# Side-chain replacements in a minibinder against 3-isopropylmalate dehydratase

The target was the small subunit of a bacterial 3-isopropylmalate dehydratase, an enzyme of leucine biosynthesis. All structures were models, and the effects on binding were predicted from them rather than measured.

Target sequence: MKLSSKVIPLNIENIDTDQLIPAQFLKLTTKKGYGKNLFYNWRYFHDYEPNPQFELNNPLREGAQVIIGGNNFGCGSSREHAAWAIADYGIKAVITSQFADIHKGNLYNNNVLPIEIKPDELSVLMNYFLENSSAIIDVDLENQTVKVEESGFNVKFEIAPFKKKCLLEGVDEIQYLINMKEEIAEFELNNY

Starting design: MTEREQASFVAWFVEQELKEKGRKITAEEIEEAVRALVKDPGFNEISEERIREIIRFLKRRLQ

The 63-residue binder had three helices and lay against a helical patch near the target's C-terminus. From helix 1, Phe9, Trp12 and Phe13 met a largely nonpolar surface that included target Phe162, Tyr176, Leu177, Ile184 and Phe187. Helix 2 sat beside target Pro161 and Phe162, while helix 3 reached target Phe187, Asn191 and Tyr192. Polar binder side chains paired with target Lys163, Lys165 and Glu188.

Each variant was compared with the parent sequence, meaning the best design up to that point.

## 1. Phenylalanine 9 to methionine

Replacing phenylalanine 9 with methionine made predicted binding much weaker. The helix 1 ring had nestled among target Phe162, Tyr176, Leu177 and Ile184. The variant could not be placed reliably, but a slim, flexible chain probably filled that space less well.

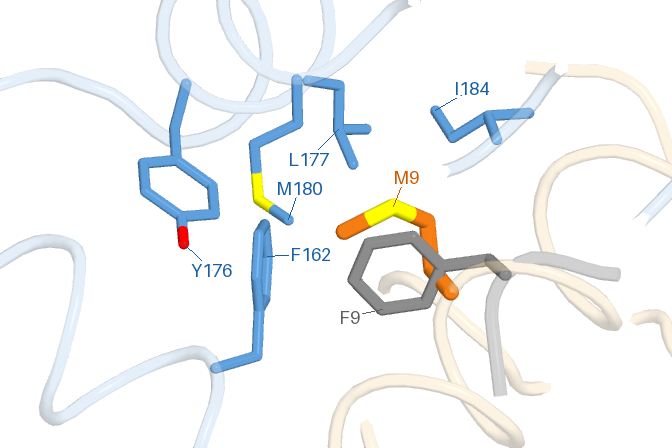
Phenylalanine 9 to methionine, with the old side chain gray, the new one orange, and target Phe162, Tyr176, Leu177, Met180 and Ile184 blue. Here and below, any dashes link polar atoms that lie close in one sampled model; the description keeps to bonds found in a majority of the models.

## 2. Alanine 7 to arginine and alanine 36 to tryptophan

Together, these replacements gave far weaker predicted binding. Binder Ala7 in helix 1 had touched target Tyr192, and Ala36 in helix 2 had touched target Pro161. Either larger residue may have crowded the interface, though no dependable model of the complex emerged.

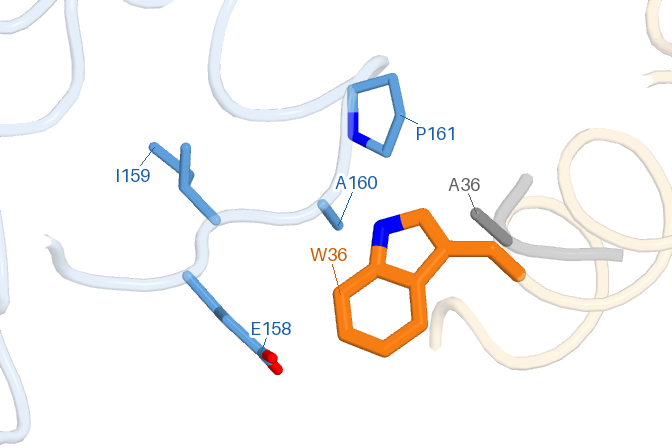
Alanine 36 to tryptophan, beside target Glu158, Ile159, Ala160 and Pro161.

## 3. Glutamate 17 to arginine

Predicted binding was much weaker with arginine at this helix 1 position. Binder Glu17 had formed a salt bridge with target Lys165. Reversing the charge plausibly turned attraction into repulsion, although the variant's placement was uncertain.

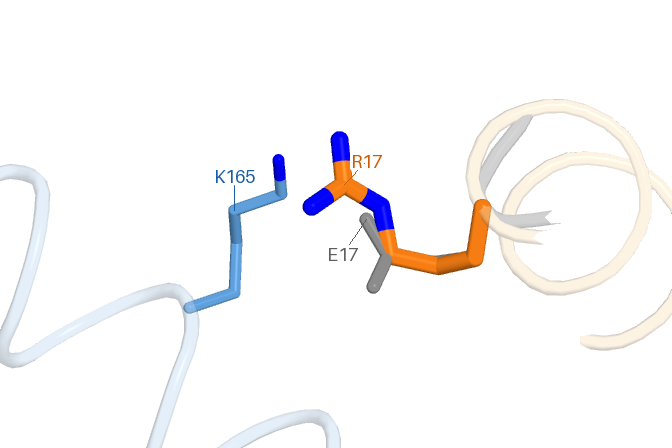
Glutamate 17 to arginine near target Lys165, with the variant laid onto the parent's pose.

## 4. Alanine 11 to proline and aspartate 40 to asparagine

This pair also left predicted binding far weaker. Binder Ala11 had rested against target Phe187 and Tyr192, and loop residue Asp40 had formed a salt bridge with target Lys163. Proline could have distorted helix 1, while asparagine lacked the charge for that bridge. The effects were not separated, and no reliable bound arrangement was found.

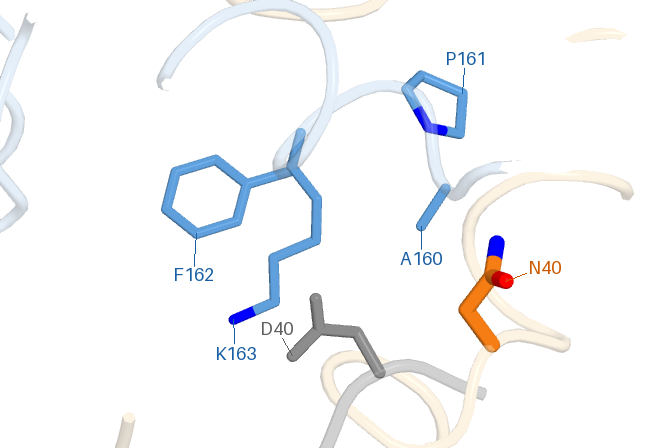
Aspartate 40 to asparagine, near target Pro161, Phe162 and Lys163.

## 5. Alanine 36 to valine and arginine 50 to tyrosine

The double variant had weaker predicted binding, so the starting design remained the parent sequence. Binder Ala36 had contacted target Pro161, while Arg50 in helix 3 had only grazed target Tyr192. Valine suits helices less well than alanine, but without a trustworthy complex the cause stayed open.

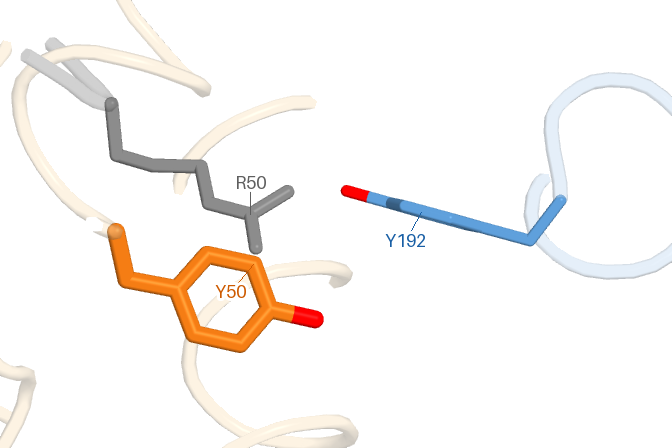
Arginine 50 to tyrosine, beside target Tyr192.

## 6. Glutamate 15 to tyrosine and phenylalanine 57 to arginine

Predicted binding became stronger, and both replacements were carried forward. In helix 1, Glu15 had scarcely reached target Phe187, whereas Tyr15 lay against it. In helix 3, Arg57 kept the old phenylalanine's contact with target Tyr192 but not with Phe187 or Asn191.

Elsewhere, binder Met1 and Phe43 gained contact with target Leu177, while binder Ala11 and Ala36 drew back from target Phe187 and Pro161, respectively. The new aromatic pairing may have helped, but neither replacement was tested alone.

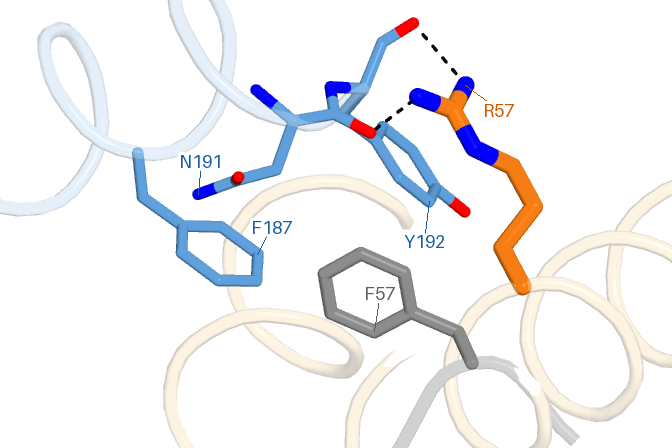
Phenylalanine 57 to arginine, with target Phe187, Asn191 and Tyr192.

## 7. Methionine 1 to tyrosine

A tyrosine at the binder's N-terminus gave weaker predicted binding. Both side chains touched target Leu177, but the variant lost a distant salt bridge between binder Glu20 and target Lys165. The local contacts did not explain the decline.

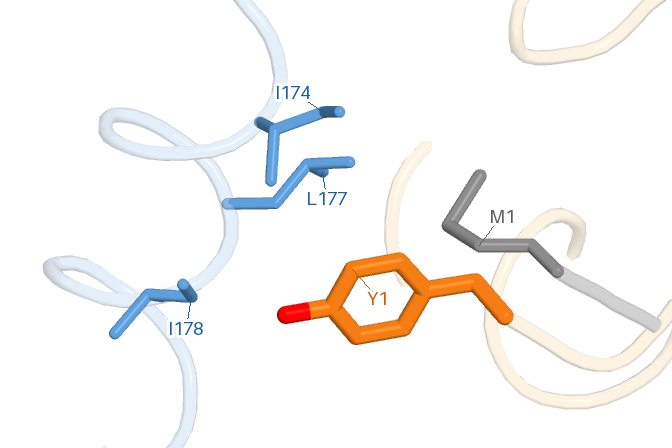
Methionine 1 to tyrosine, near target Ile174, Leu177 and Ile178.

## 8. Alanine 7 to serine

Predicted binding was essentially unchanged by serine, and alanine was retained. In this parent sequence, binder Ala7 no longer made a consistent target contact, and neither did Ser7. That probably explained why an added hydroxyl mattered so little.

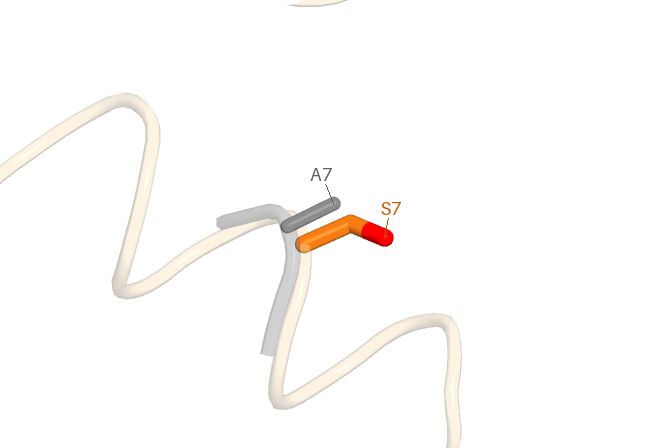
Alanine 7 to serine, with no target residue close enough to be drawn.

## 9. Arginine 61 to glutamine

Glutamine near the end of helix 3 made predicted binding stronger and entered the parent sequence. Binder Arg61 had by now only brushed target Phe187 and Asn191, whereas Gln61 settled against Phe187. The shorter, neutral side chain seemed to fit better beside that ring.

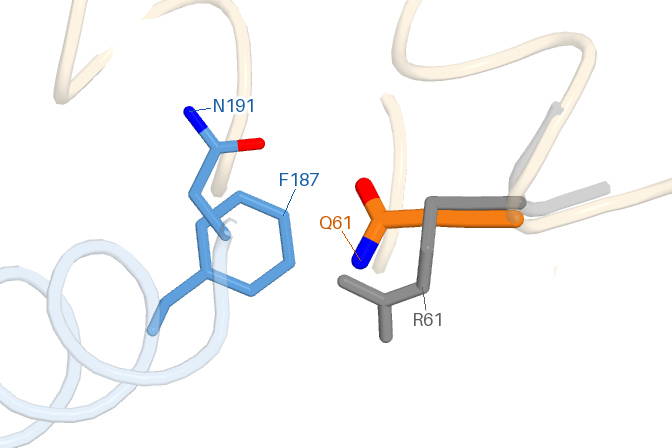
Arginine 61 to glutamine, with target Phe187 and Asn191.

## 10. Leucine 58 to tryptophan and glutamine 61 to isoleucine

Much weaker predicted binding followed these helix 3 replacements. Trp58 reached target Phe187, which Leu58 had not, but Ile61 lost the glutamine's contact there.

In the parent, binder Arg57 had come to lie against target Phe187, hydrogen-bonding to its backbone and forming a salt bridge with target Glu188. It now lost all of these and touched target Tyr192 instead. That rearrangement may have cost more than the tryptophan supplied.

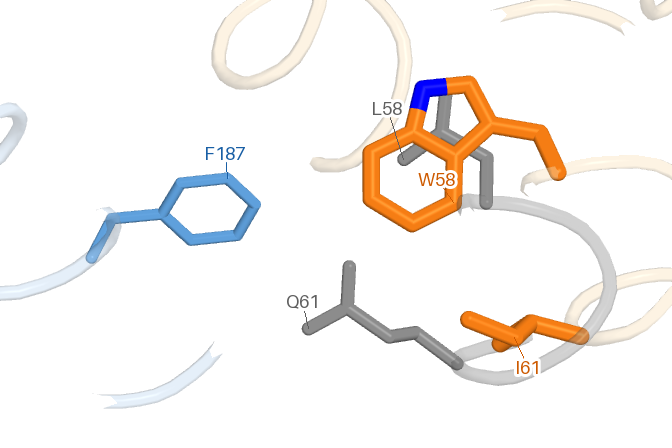
Leucine 58 to tryptophan and glutamine 61 to isoleucine, around target Phe187.

## 11. Alanine 11 to threonine

With threonine here, predicted binding was weaker. Binder Ala11 had only skimmed target Phe187 and Glu188, and Thr11 made fuller contact with Phe187. The added contact did not account for the result, but threonine's branched, polar side chain may have suited this part of helix 1 poorly.

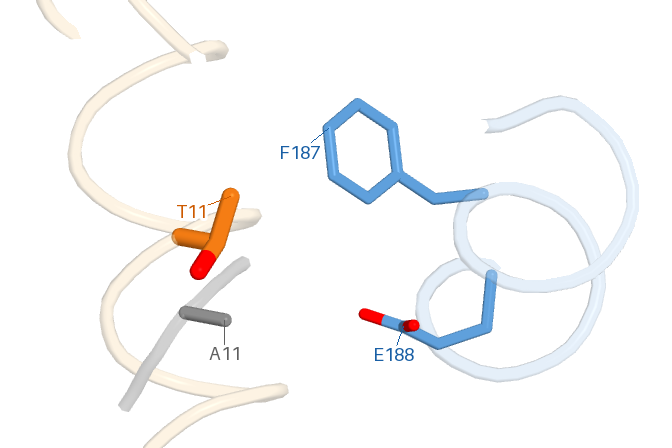
Alanine 11 to threonine, beside target Phe187 and Glu188.

## 12. Phenylalanine 9 to methionine

Repeated in the current parent sequence, this replacement again made predicted binding far weaker. Binder Met9 kept contact with target Leu177 and Ile184 but lost Phe162 and Tyr176. This suggested that the phenylalanine ring was needed to reach the aromatic side of the site.

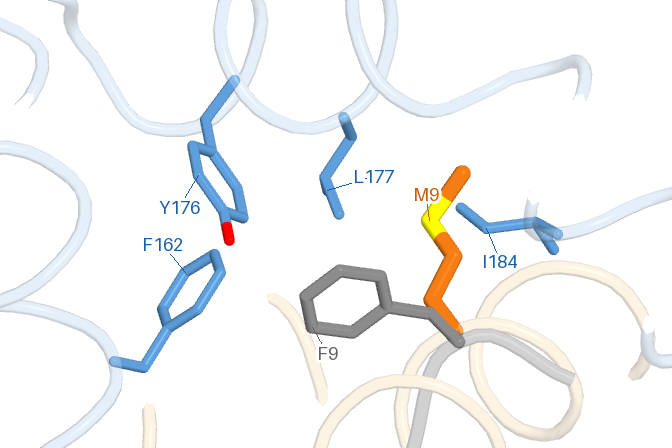
Phenylalanine 9 to methionine, among target Phe162, Tyr176, Leu177 and Ile184.

## 13. Glycine 42 to isoleucine

Isoleucine in the loop between helices 2 and 3 produced stronger predicted binding and was kept. Gly42 had made no lasting contact, whereas Ile42 lay against target Glu173, Ile174 and Leu177. Although binder Phe43 lost touch with target Leu177, the newly covered nonpolar surface probably outweighed that loss.

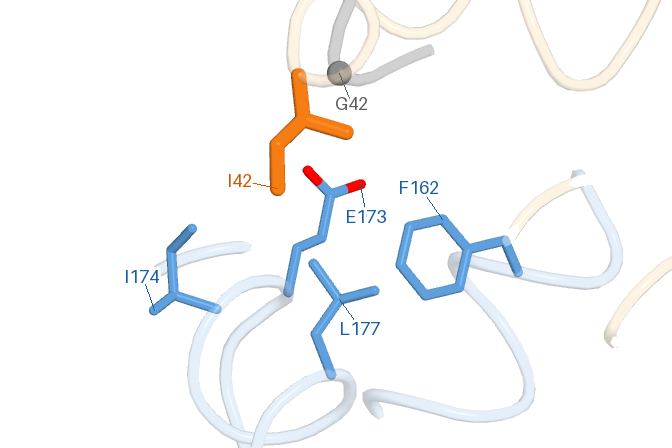
Glycine 42 to isoleucine, with target Phe162, Glu173, Ile174 and Leu177.

## 14. Tyrosine 15 to histidine

Histidine left predicted binding about the same, so tyrosine stayed. Both rings rested against target Phe187, suggesting that a smaller aromatic side chain could serve at this helix 1 position.

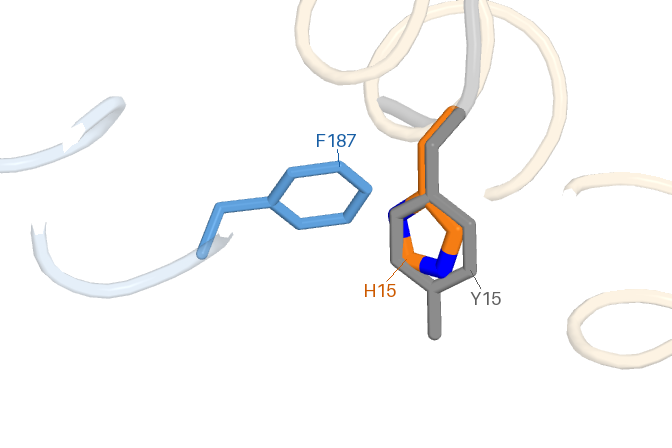
Tyrosine 15 to histidine, beside target Phe187.

## 15. Serine 8 to aspartate and aspartate 40 to leucine

Predicted binding was much weaker for this pair. In helix 1, Ser8 had hydrogen-bonded to target Glu188, but Asp8 placed a negative charge beside it. In the loop, Leu40 touched target Phe162 and removed the like-charge approach to Glu173, but gave up the salt bridge to Lys163. New repulsion, lost polar pairing or both could have been responsible.

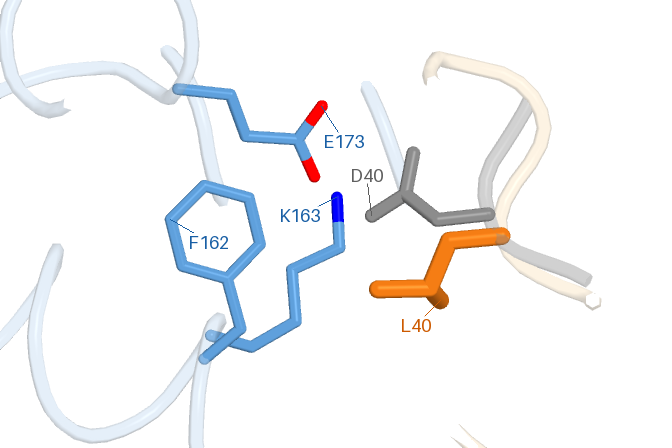
Aspartate 40 to leucine, near target Phe162, Lys163 and Glu173.

## 16. Serine 8 to phenylalanine and phenylalanine 9 to tryptophan

Enlarging these helix 1 neighbors led to far weaker predicted binding. Phe8 lacked the hydroxyl that had bonded to target Glu188, and Trp9 may have been too large for the site bounded by target Phe162, Tyr176, Leu177 and Ile184. The modelled complex was too uncertain to confirm either idea.

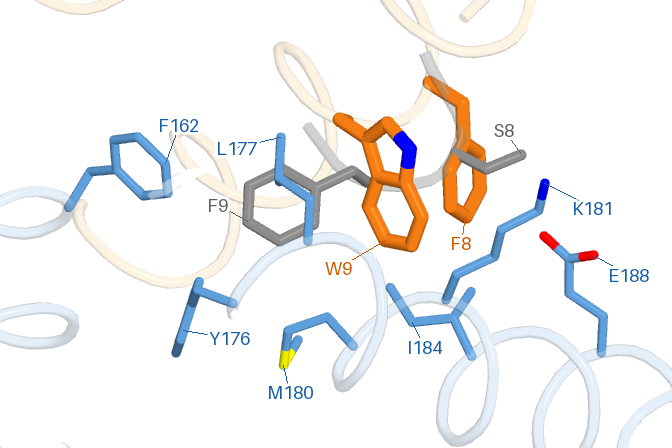
Serine 8 to phenylalanine and phenylalanine 9 to tryptophan, with target residues including Phe162, Tyr176, Ile184 and Glu188.

## 17. Phenylalanine 13 to isoleucine and isoleucine 42 to valine

These smaller side chains made predicted binding much weaker. In helix 1, Ile13 kept target Phe162 and gained Leu177, but lost Pro161, Lys165 and Tyr176. Val42 no longer reached target Leu177, although binder Phe43 now did. Binder Phe9 also lost target Phe162 and Tyr176, so the pair appeared to loosen the aromatic core.

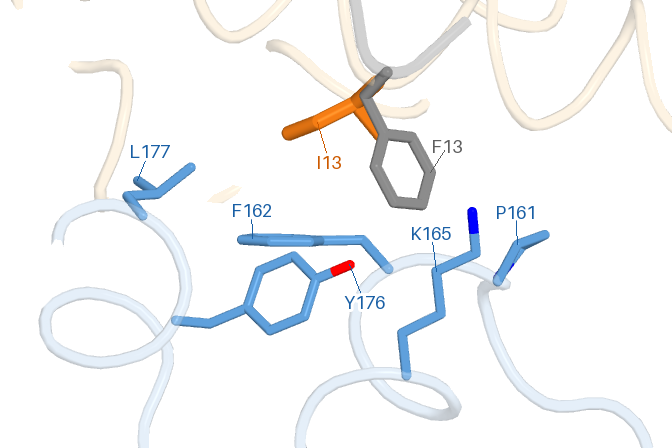
Phenylalanine 13 to isoleucine, among target Pro161, Phe162, Lys165, Tyr176 and Leu177.

## 18. Phenylalanine 43 to tryptophan

Predicted binding was far weaker with tryptophan at this loop position. Trp43 preserved the contact with target Phe162 and added Leu177, so the contacts offered no explanation. The larger ring may have strained the loop.

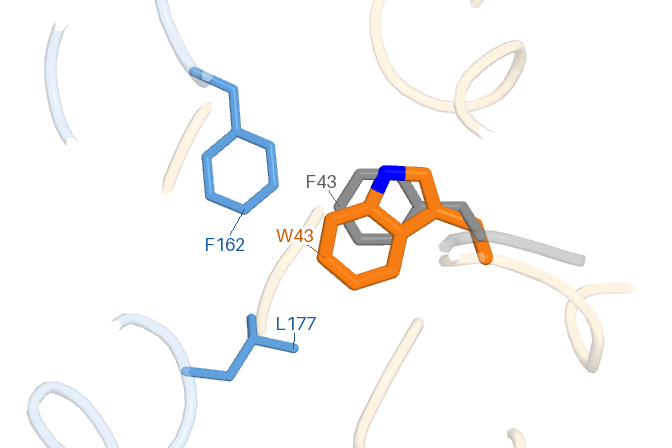
Phenylalanine 43 to tryptophan, with target Phe162 and Leu177.

## The final design

The best design carried glutamate 15 to tyrosine, glycine 42 to isoleucine, phenylalanine 57 to arginine and arginine 61 to glutamine. Its predicted binding was far stronger than the starting design's, and its interface was modelled with confidence.

Final sequence: MTEREQASFVAWFVYQELKEKGRKITAEEIEEAVRALVKDPIFNEISEERIREIIRRLKRQLQ

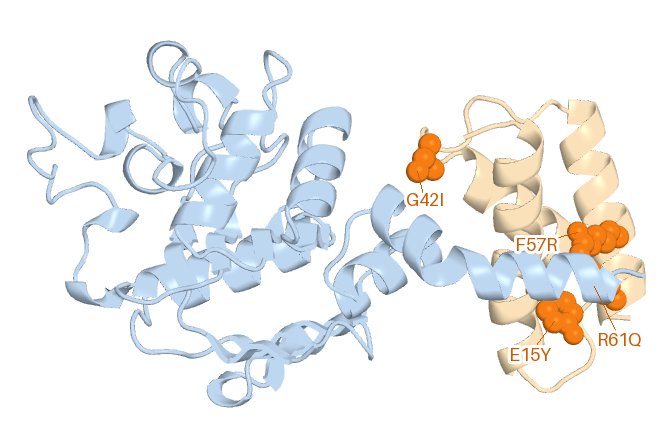
The final complex, with the target pale blue, the binder pale orange and the side chains that differ from the start as orange spheres.

## What the predictions favored

The interface centered on binder Phe9, Trp12 and Phe13, spread across the target's nonpolar surface from Phe162 to Phe187. The predictions favored phenylalanine over methionine at position 9 and over tryptophan at loop position 43. Support for Phe13 came only from a paired replacement, and Trp12 was never varied.

Around this core, they favored isoleucine at binder position 42 against target Ile174 and Leu177. Near target Phe187, the preferred binder residues were a small alanine at 11, tyrosine or histidine at 15, and glutamine at 61. Binder Arg57, never tested alone, ended in a salt bridge with target Glu188.

The predictions also favored keeping polar partners matched: binder Ser8 with target Glu188, binder Asp40 with target Lys163, and binder Glu17 near target Lys165, although that last salt bridge was absent from the final model. Variants that introduced like charges, put proline or threonine at position 11, or resized the interface phenylalanines all had weaker predicted binding, even when they gained contacts.